The target was riboflavin kinase from Kitasatospora, possibly just one domain of it.

Target sequence: MAPDPGSDVPPPAIYSGWLTRPATGAVHRATISIGTNPTFEDGPQVHTEVYCHDTSDDLYGEHVALWFVARIRDTVRFASVDELLLAVEADVRRSEALLDSARGRRVLAAAAR

Starting nanobody, numbered sequentially along the chain: QVQLVESGGGSVQAGGSLRLSCAASGTLSGFVFLGWFRQAPGKEREGVAALVSFLGSAYYADSVKGRFTVSLDNAKNTVYLQMNSLKPEDTALYYCAAKEGRSPRGRPRFTPYYWGQGTQVTVSA

The predicted pose of the binder on its target:
């Protein structure tokens, strides 16, 4: 089920999932970060960031839905840019594999209804 | 192909500010990394600041946190590095760098870095 503002958001982590765009009917492969703001003011706030594997379209301000397939890993801090980029590349590869799995295809079928 | 061109480098006294720009020519259709490296003479190149597409915040090296800010103007395909409270230790050749992470066949591979030519920043005591 697609998350709504203030509804069940999965715990902080990196996830594989689908992004759907109701305005066009488009569906995109995604890697999703659910995290907390690292600032010290007001304590942690949950933030959702999405990387679409197959489009460079600017989705700012567009209504989209996220369909979570599987958790990939915890969010962590990195000691260097090189460590960070290696992790990001691995996340995207794992996300692709999960999206192609039976669970990924089942979630896609539910999203496309 | 993407070409990156830096500008905004120069000489400044300690405590001063500079703003670097990196304009991308061609289409930067999807980045996973967009940011700045620097290399001082006789030292290894180090990552300074970066935007990574799904982290929600910028990465900064410890030596520049609180002084440098990276930002992106998508409409102009330009990334900026605002450098405040500059120190002589910030003297270096600053490079813009980018990686794309598209996978039209469902096999995601990030490109090698695209690099700019570099712009010199010199901070005098």
């Amino acid at each position: 089920m697609a998350p709504d503002p203030g509804s069940d958001v999965p715990p902080p982590a990196i996830y594989s999932g689908w992004l759907t765009r109701p305005a066009t009917g488009a569906v995109h492969r995604a890697t999703i970060s659910i995290g907390t703001n690292p600032t010290f003011e007001d304590g942690p706030q949950v933030h959702t960031e999405v990387y679409c594997h197959d489009t460079s379209d600017d989705l700012y301000g567009e209504h989209v839905a996220l369909w979570f397939v599987a958790r990939i890993r915890d969010t962590v801090r990195f000691a260097s840019v090189d460590e960070l980029l290696l992790a990001v590349e691995a996340d995207v590869r794992r996300s692709e594999a999960l999206l192609d799995s039976a669970r990924g295809r089942r979630v896609l079928a539910a999203a496309a209804r | 192909q993407v070409q990156l061109v830096e500008s905004g480098g120069g000489s400044v006294q300690a405590g001063g500010s500079l703003r670097l720009s990196c304009a991308a020519s061609g289409t930067l259709s999807g980045f996973v990394f967009l940011g700045w490296f620097r290399q001082a003479p006789g030292k290894e190149r180090e990552g300074v600041a970066a935007l990574v597409s799904f982290l929600g915040s910028a990465y900064y090296a410890d030596s520049v946190k609180g002084r440098f800010t990276v930002s992106l103007d998508n409409a102009k395909n330009t990334v900026y590095l605002q450098m405040n409270s500059l120190k002589p230790e910030d003297t270096a050749l600053y490079y813009c760098a980018a990686k794309e992470g598209r996978s039209p066949r469902g096999r995601p591979r990030f490109t090698p870095y695209y690099w700019g030519q570099g712009t010199q920043v010199t901070v005098s005591a």

All structures here were computed, and effects on binding were judged from those models, not measured.

We began with F31->L + F54->L + F110->Y. The binder's F31 had no stable contact, while F54, in CDR2, lay against target I14, T31, E49, Y51 and V88, and F110, in CDR3, against V88 and E89. The short version: likely worse binding, so the start remained our working design. The model could not place this variant reliably, and no one mutation could be blamed.

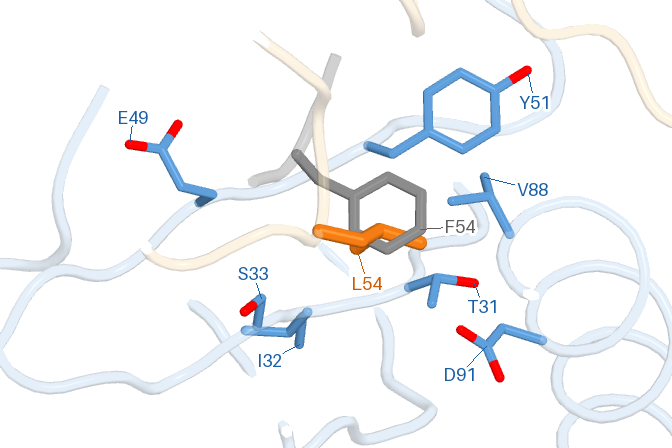
F54->L near target T31, E49, Y51 and V88, with the old side chain gray, the new one orange and target residues blue. Here and below, any dashes link polar atoms that lie close in one sampled model; the text follows the consensus of the predictions, so the two can differ.

Next, F54->K changed that same CDR2 ring on its own. By the model's reckoning, this was a weaker binder than the working design. Again no dependable complex emerged. A flexible, charged lysine was probably a poor substitute for a ring on a largely nonpolar patch.

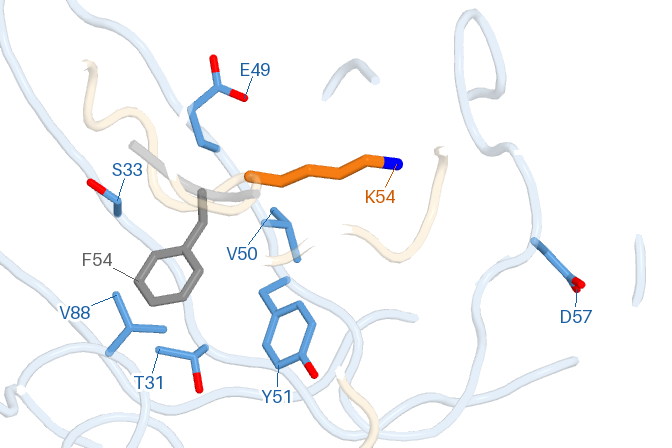
F54->K near target T31, E49, Y51 and V88.

The following step was S29->T + S53->D + F110->L. The binder's serines only grazed target S56 and Y51, respectively, and F110 covered V88 and E89. The set was predicted to be neutral and was not kept. D53 settled against target Y51, but L110 found no lasting partner, and contacts with target S80, V81 and L84 thinned. Gains and losses may have cancelled.

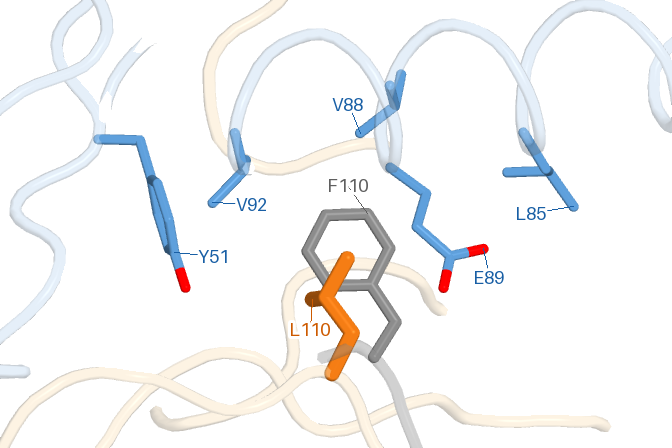
F110->L near target L85, V88, E89 and V92.

L55->F enlarged a CDR2 residue that rested on target L84. It was likely a wash, and the leucine stayed. The ring reached target S33 and V88 instead, apparently trading one contact patch for another.

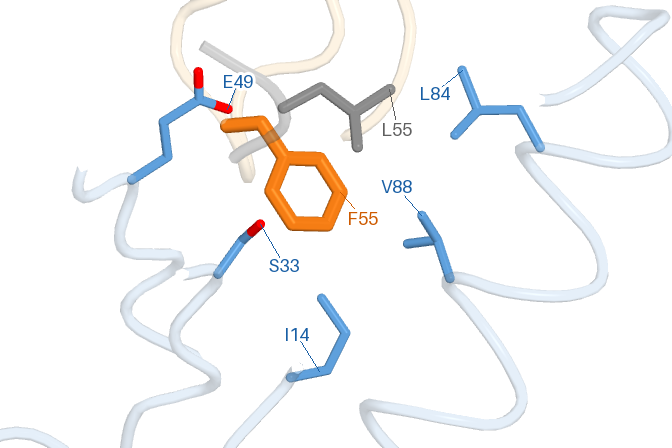
L55->F near target S33, L84 and V88.

Then came S53->G + R102->Y. The binder's S53 brushed target Y51, and R102, in CDR3, brushed Y51 and H53. In short, binding was likely worse, and we dropped the pair. With no trustworthy placement, there were no contacts to explain why.

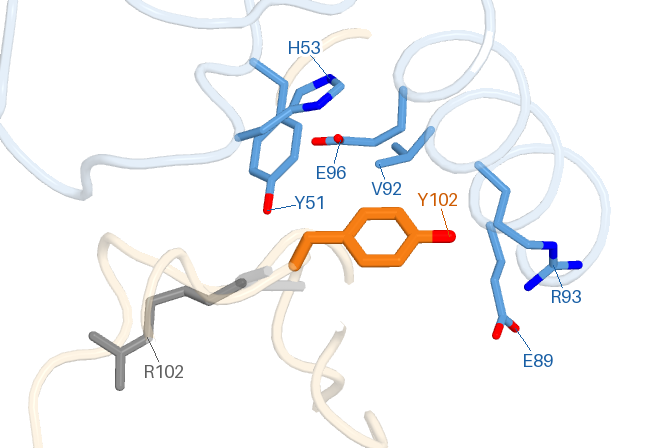
R102->Y near target Y51, H53 and E96.

S53->G + F54->Y paired the same lightly touching serine with the ring over target I14, T31, Y51 and V88. The model rated this a stronger binder, and it became the working design. Y54 kept those contacts, added V50 and hydrogen-bonded to target D91, while G53 still only skimmed Y51. A hydroxyl finding a carboxylate at the edge of a nonpolar patch was a plausible explanation, although this step did not separate the mutations.

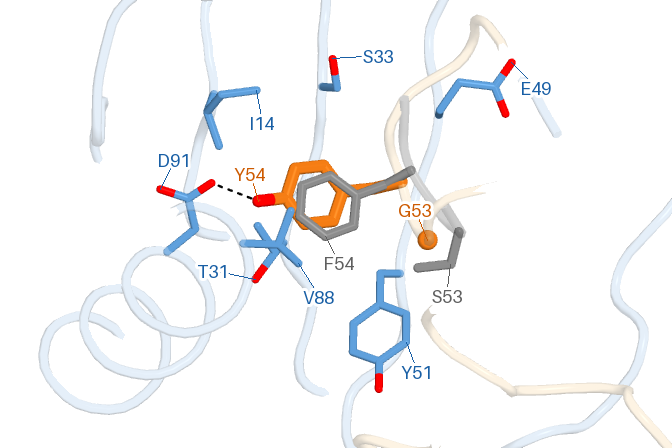
F54->Y + S53->G near target I14, T31, Y51, V88 and D91.

G101->F put a side chain on a CDR3 glycine whose backbone had hydrogen-bonded to target Y51. It was predicted to benefit binding and was carried forward. The new ring lay against target Y51, H53, V92 and E96, though binder R102 lost its contact with H53. The ring probably filled space that glycine had left empty.

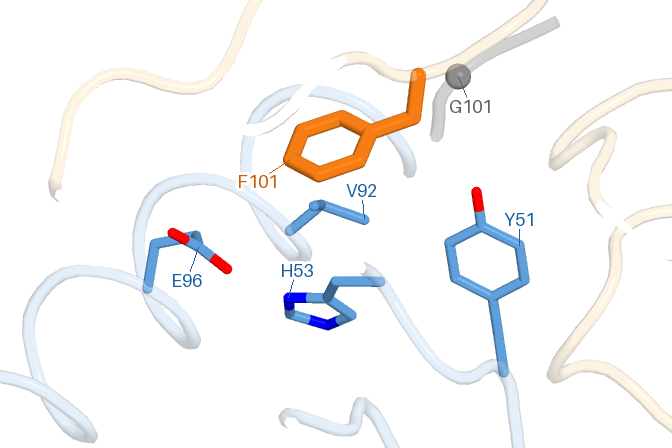
G101->F near target Y51, H53, V92 and E96.

F33->I replaced a CDR1 ring sitting on the target's helical V81 and L85. This was likely an improvement, and we kept it. I33 touched L85 and V88, and nearby contacts rearranged: binder F37 switched from V81 to L85, K99 from L85 to E89, and the G47 backbone hydrogen-bonded to target D82. The smaller, branched side chain may have let the helix seat more comfortably.

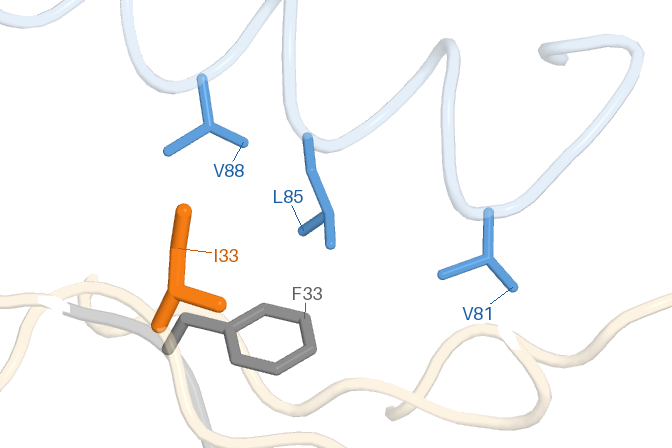
F33->I near target V81, L85 and V88.

G53->S restored the binder's serine where glycine had been grazing target V50 and Y51. The short answer was likely no change, so glycine stayed. Serine leaned on Y51 without an evident payoff, suggesting that tyrosine had driven the earlier gain from S53->G + F54->Y.

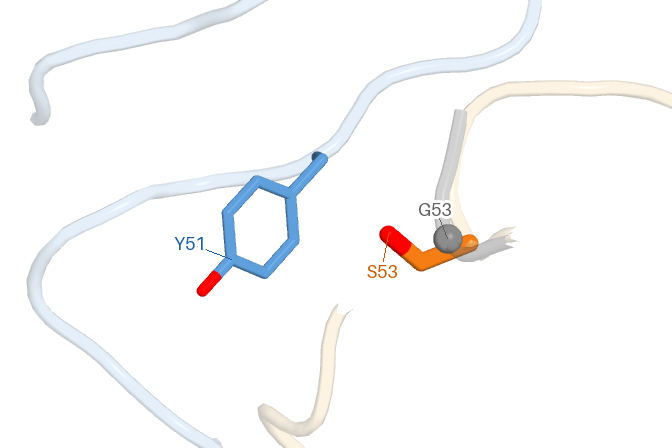
G53->S beside target Y51.

Now we had G53->S + G56->P + P108->H. The CDR2 glycines lightly touched target V50 and Y51, and E49, respectively, while P108, in CDR3, rested on E96. As modelled, this variant outdid the working design and replaced it. S53 met target Y51, P56 pressed on E49, H108 stayed with E96, and the binder's F101 backbone hydrogen-bonded to Y51. Since serine alone had been neutral, the gain probably involved the other mutations. Proline may have steadied the loop, but its share was not isolated.

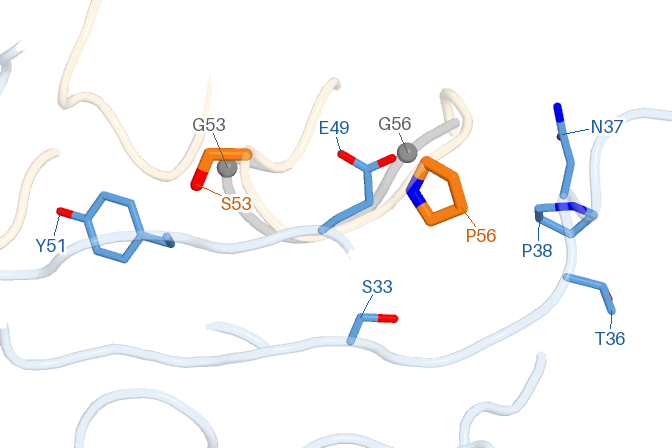
G56->P + G53->S near target N37, E49 and Y51.

Y54->R exchanged the binder tyrosine that spanned the patch from target I14 to V88 and bonded to D91. It was predicted to be severely detrimental and was discarded. Arginine merely grazed E49 and V50, the nanobody shifted, and binder G30 and V32 lost target Y51. As with lysine, a positive charge seemed unable to replace the ring, even with acidic residues nearby.

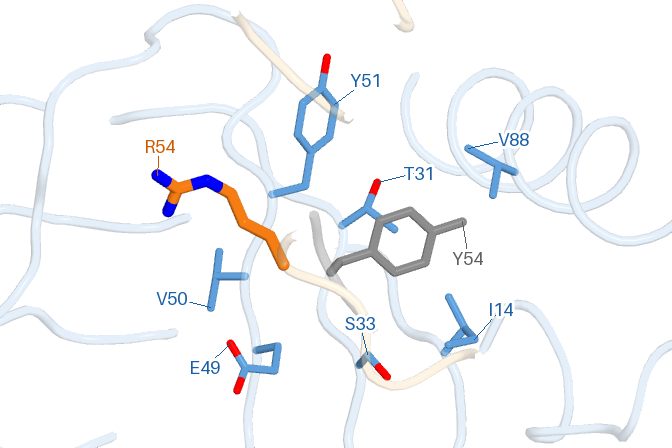
Y54->R near target I14, T31, E49, V50, Y51 and V88.

S103->N altered a CDR3 residue in faint contact with target H53, D54 and E96. It was likely a draw, and serine remained. Asparagine made no persistent contact, so this position seemed to contribute little.

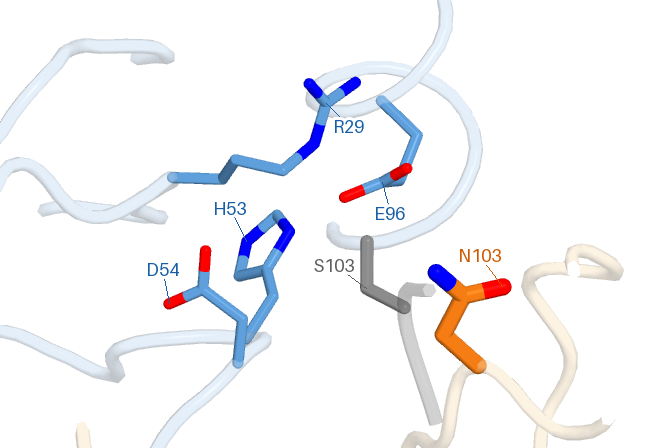
S103->N near target H53, D54 and E96.

V32->Q changed a CDR1 valine lying against target Y51. The verdict: likely much worse binding, so we kept valine. Glutamine actually reached further, touching Y51, V88 and V92 and hydrogen-bonding to the V88 backbone. But binder K99 lost its salt bridge to target E89, F110 lost E89 too, and H108 left E96. A longer, polar side chain among nonpolar neighbours may have pushed CDR3 off the helix.

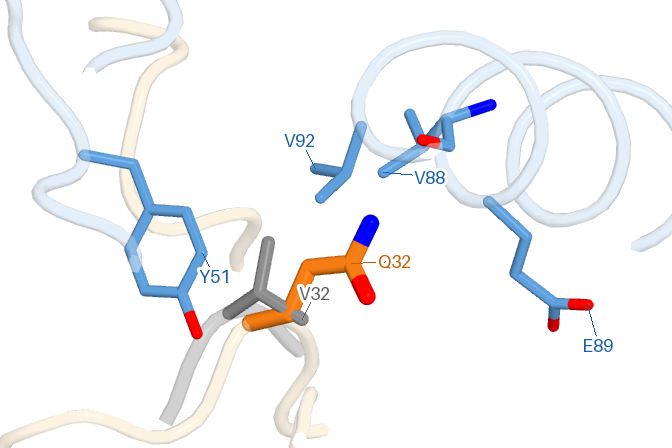
V32->Q near target Y51, V88, E89 and V92.

P56->K swapped the CDR2 proline resting on target E49. By the model's estimate, it bound about as well as the working design, which stood. Lysine lay along target H47 and E49, with no salt bridge apparent. Proline's rigidity therefore did not seem essential.

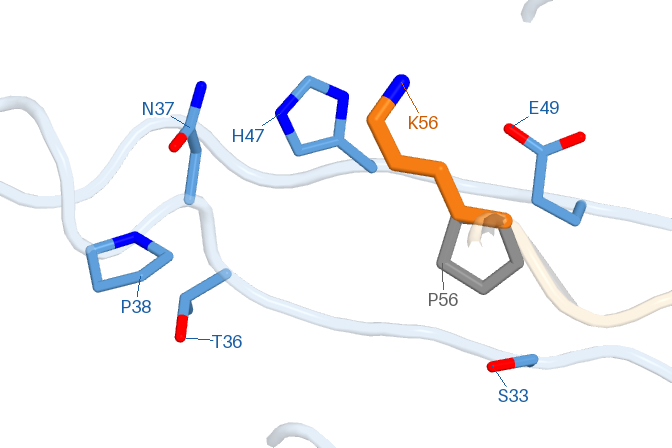
P56->K near target H47 and E49.

Another step combined Y54->H + F101->H + Y113->Q. The binder's Y54 and F101 both contacted target Y51, reaching D91 and V92 respectively, while Y113, in CDR3, just brushed L85 and E89. The combination was predicted to harm binding greatly and was set aside. The nanobody moved: H54 lost target I14, T31 and D91, H101 left V92 and E96 for backbone bonds to C52 and T55, and Q113 held no regular contact. Smaller, more polar rings probably covered these surfaces poorly, though blame could not be divided.

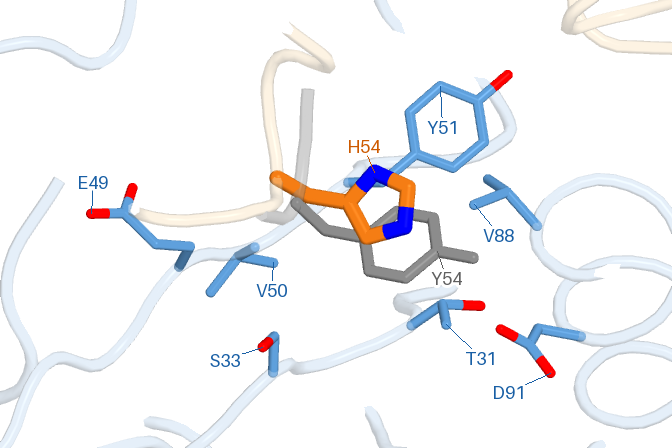
Y54->H near target T31, E49, V50, Y51, V88 and D91.

S29->R lengthened a CDR1 residue that skimmed target S56. It was likely a wash and was not adopted. Arginine lay against target S56 and D58 and formed a salt bridge with D58. At the rim, water may have competed well enough to cancel the benefit.

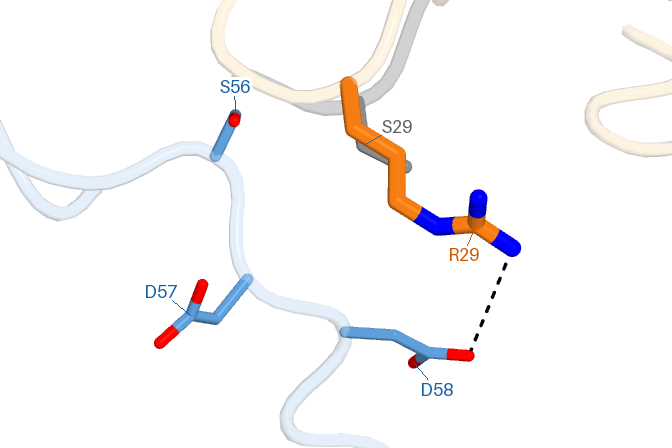
S29->R near target S56, D57 and D58.

The best design overall thus carried F33->I + F54->Y + G56->P + G101->F + P108->H, with serine back at 53. It was predicted to bind far better than the start, through a confidently modelled interface.

Its sequence: QVQLVESGGGSVQAGGSLRLSCAASGTLSGFVILGWFRQAPGKEREGVAALVSYLPSAYYADSVKGRFTVSLDNAKNTVYLQMNSLKPEDTALYYCAAKEFRSPRGRHRFTPYYWGQGTQVTVSA

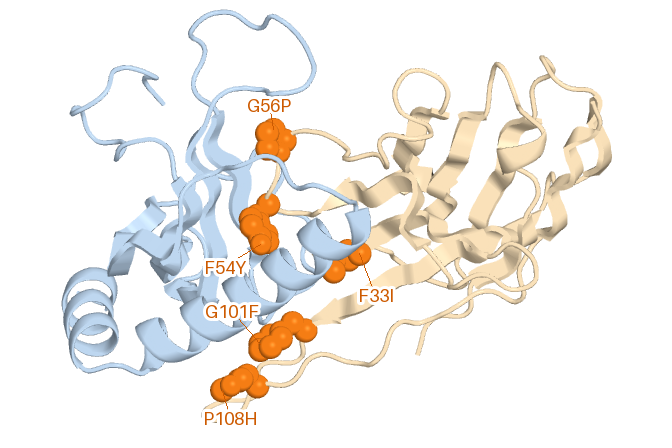
The final complex, with the target pale blue, the binder pale orange and side chains that differ from the start as orange spheres.

So what did this target want? The predictions favored a binder covering both the target's Y51 strand and its helical face from V81 to E96. They favored large aromatic rings at binder 54 and 101: tyrosine to cover I14, T31, Y51 and V88 while bonding to D91, and phenylalanine to span Y51, H53 and V92. Compact, branched, nonpolar residues suited binder 32 and 33, against target Y51, L85 and V88. The best model also had binder Y59 on target F78, V81 and L84, K99 paired with E89, and F110 on E89, V92 and R93, though none was tested alone. Binder 29, 53, 55, 56 and 103 tolerated the single substitutions tried. The predictions argued against a positive charge at 54, against glutamine at 32, and against assuming that an extra hydrogen bond or salt bridge must mean tighter binding.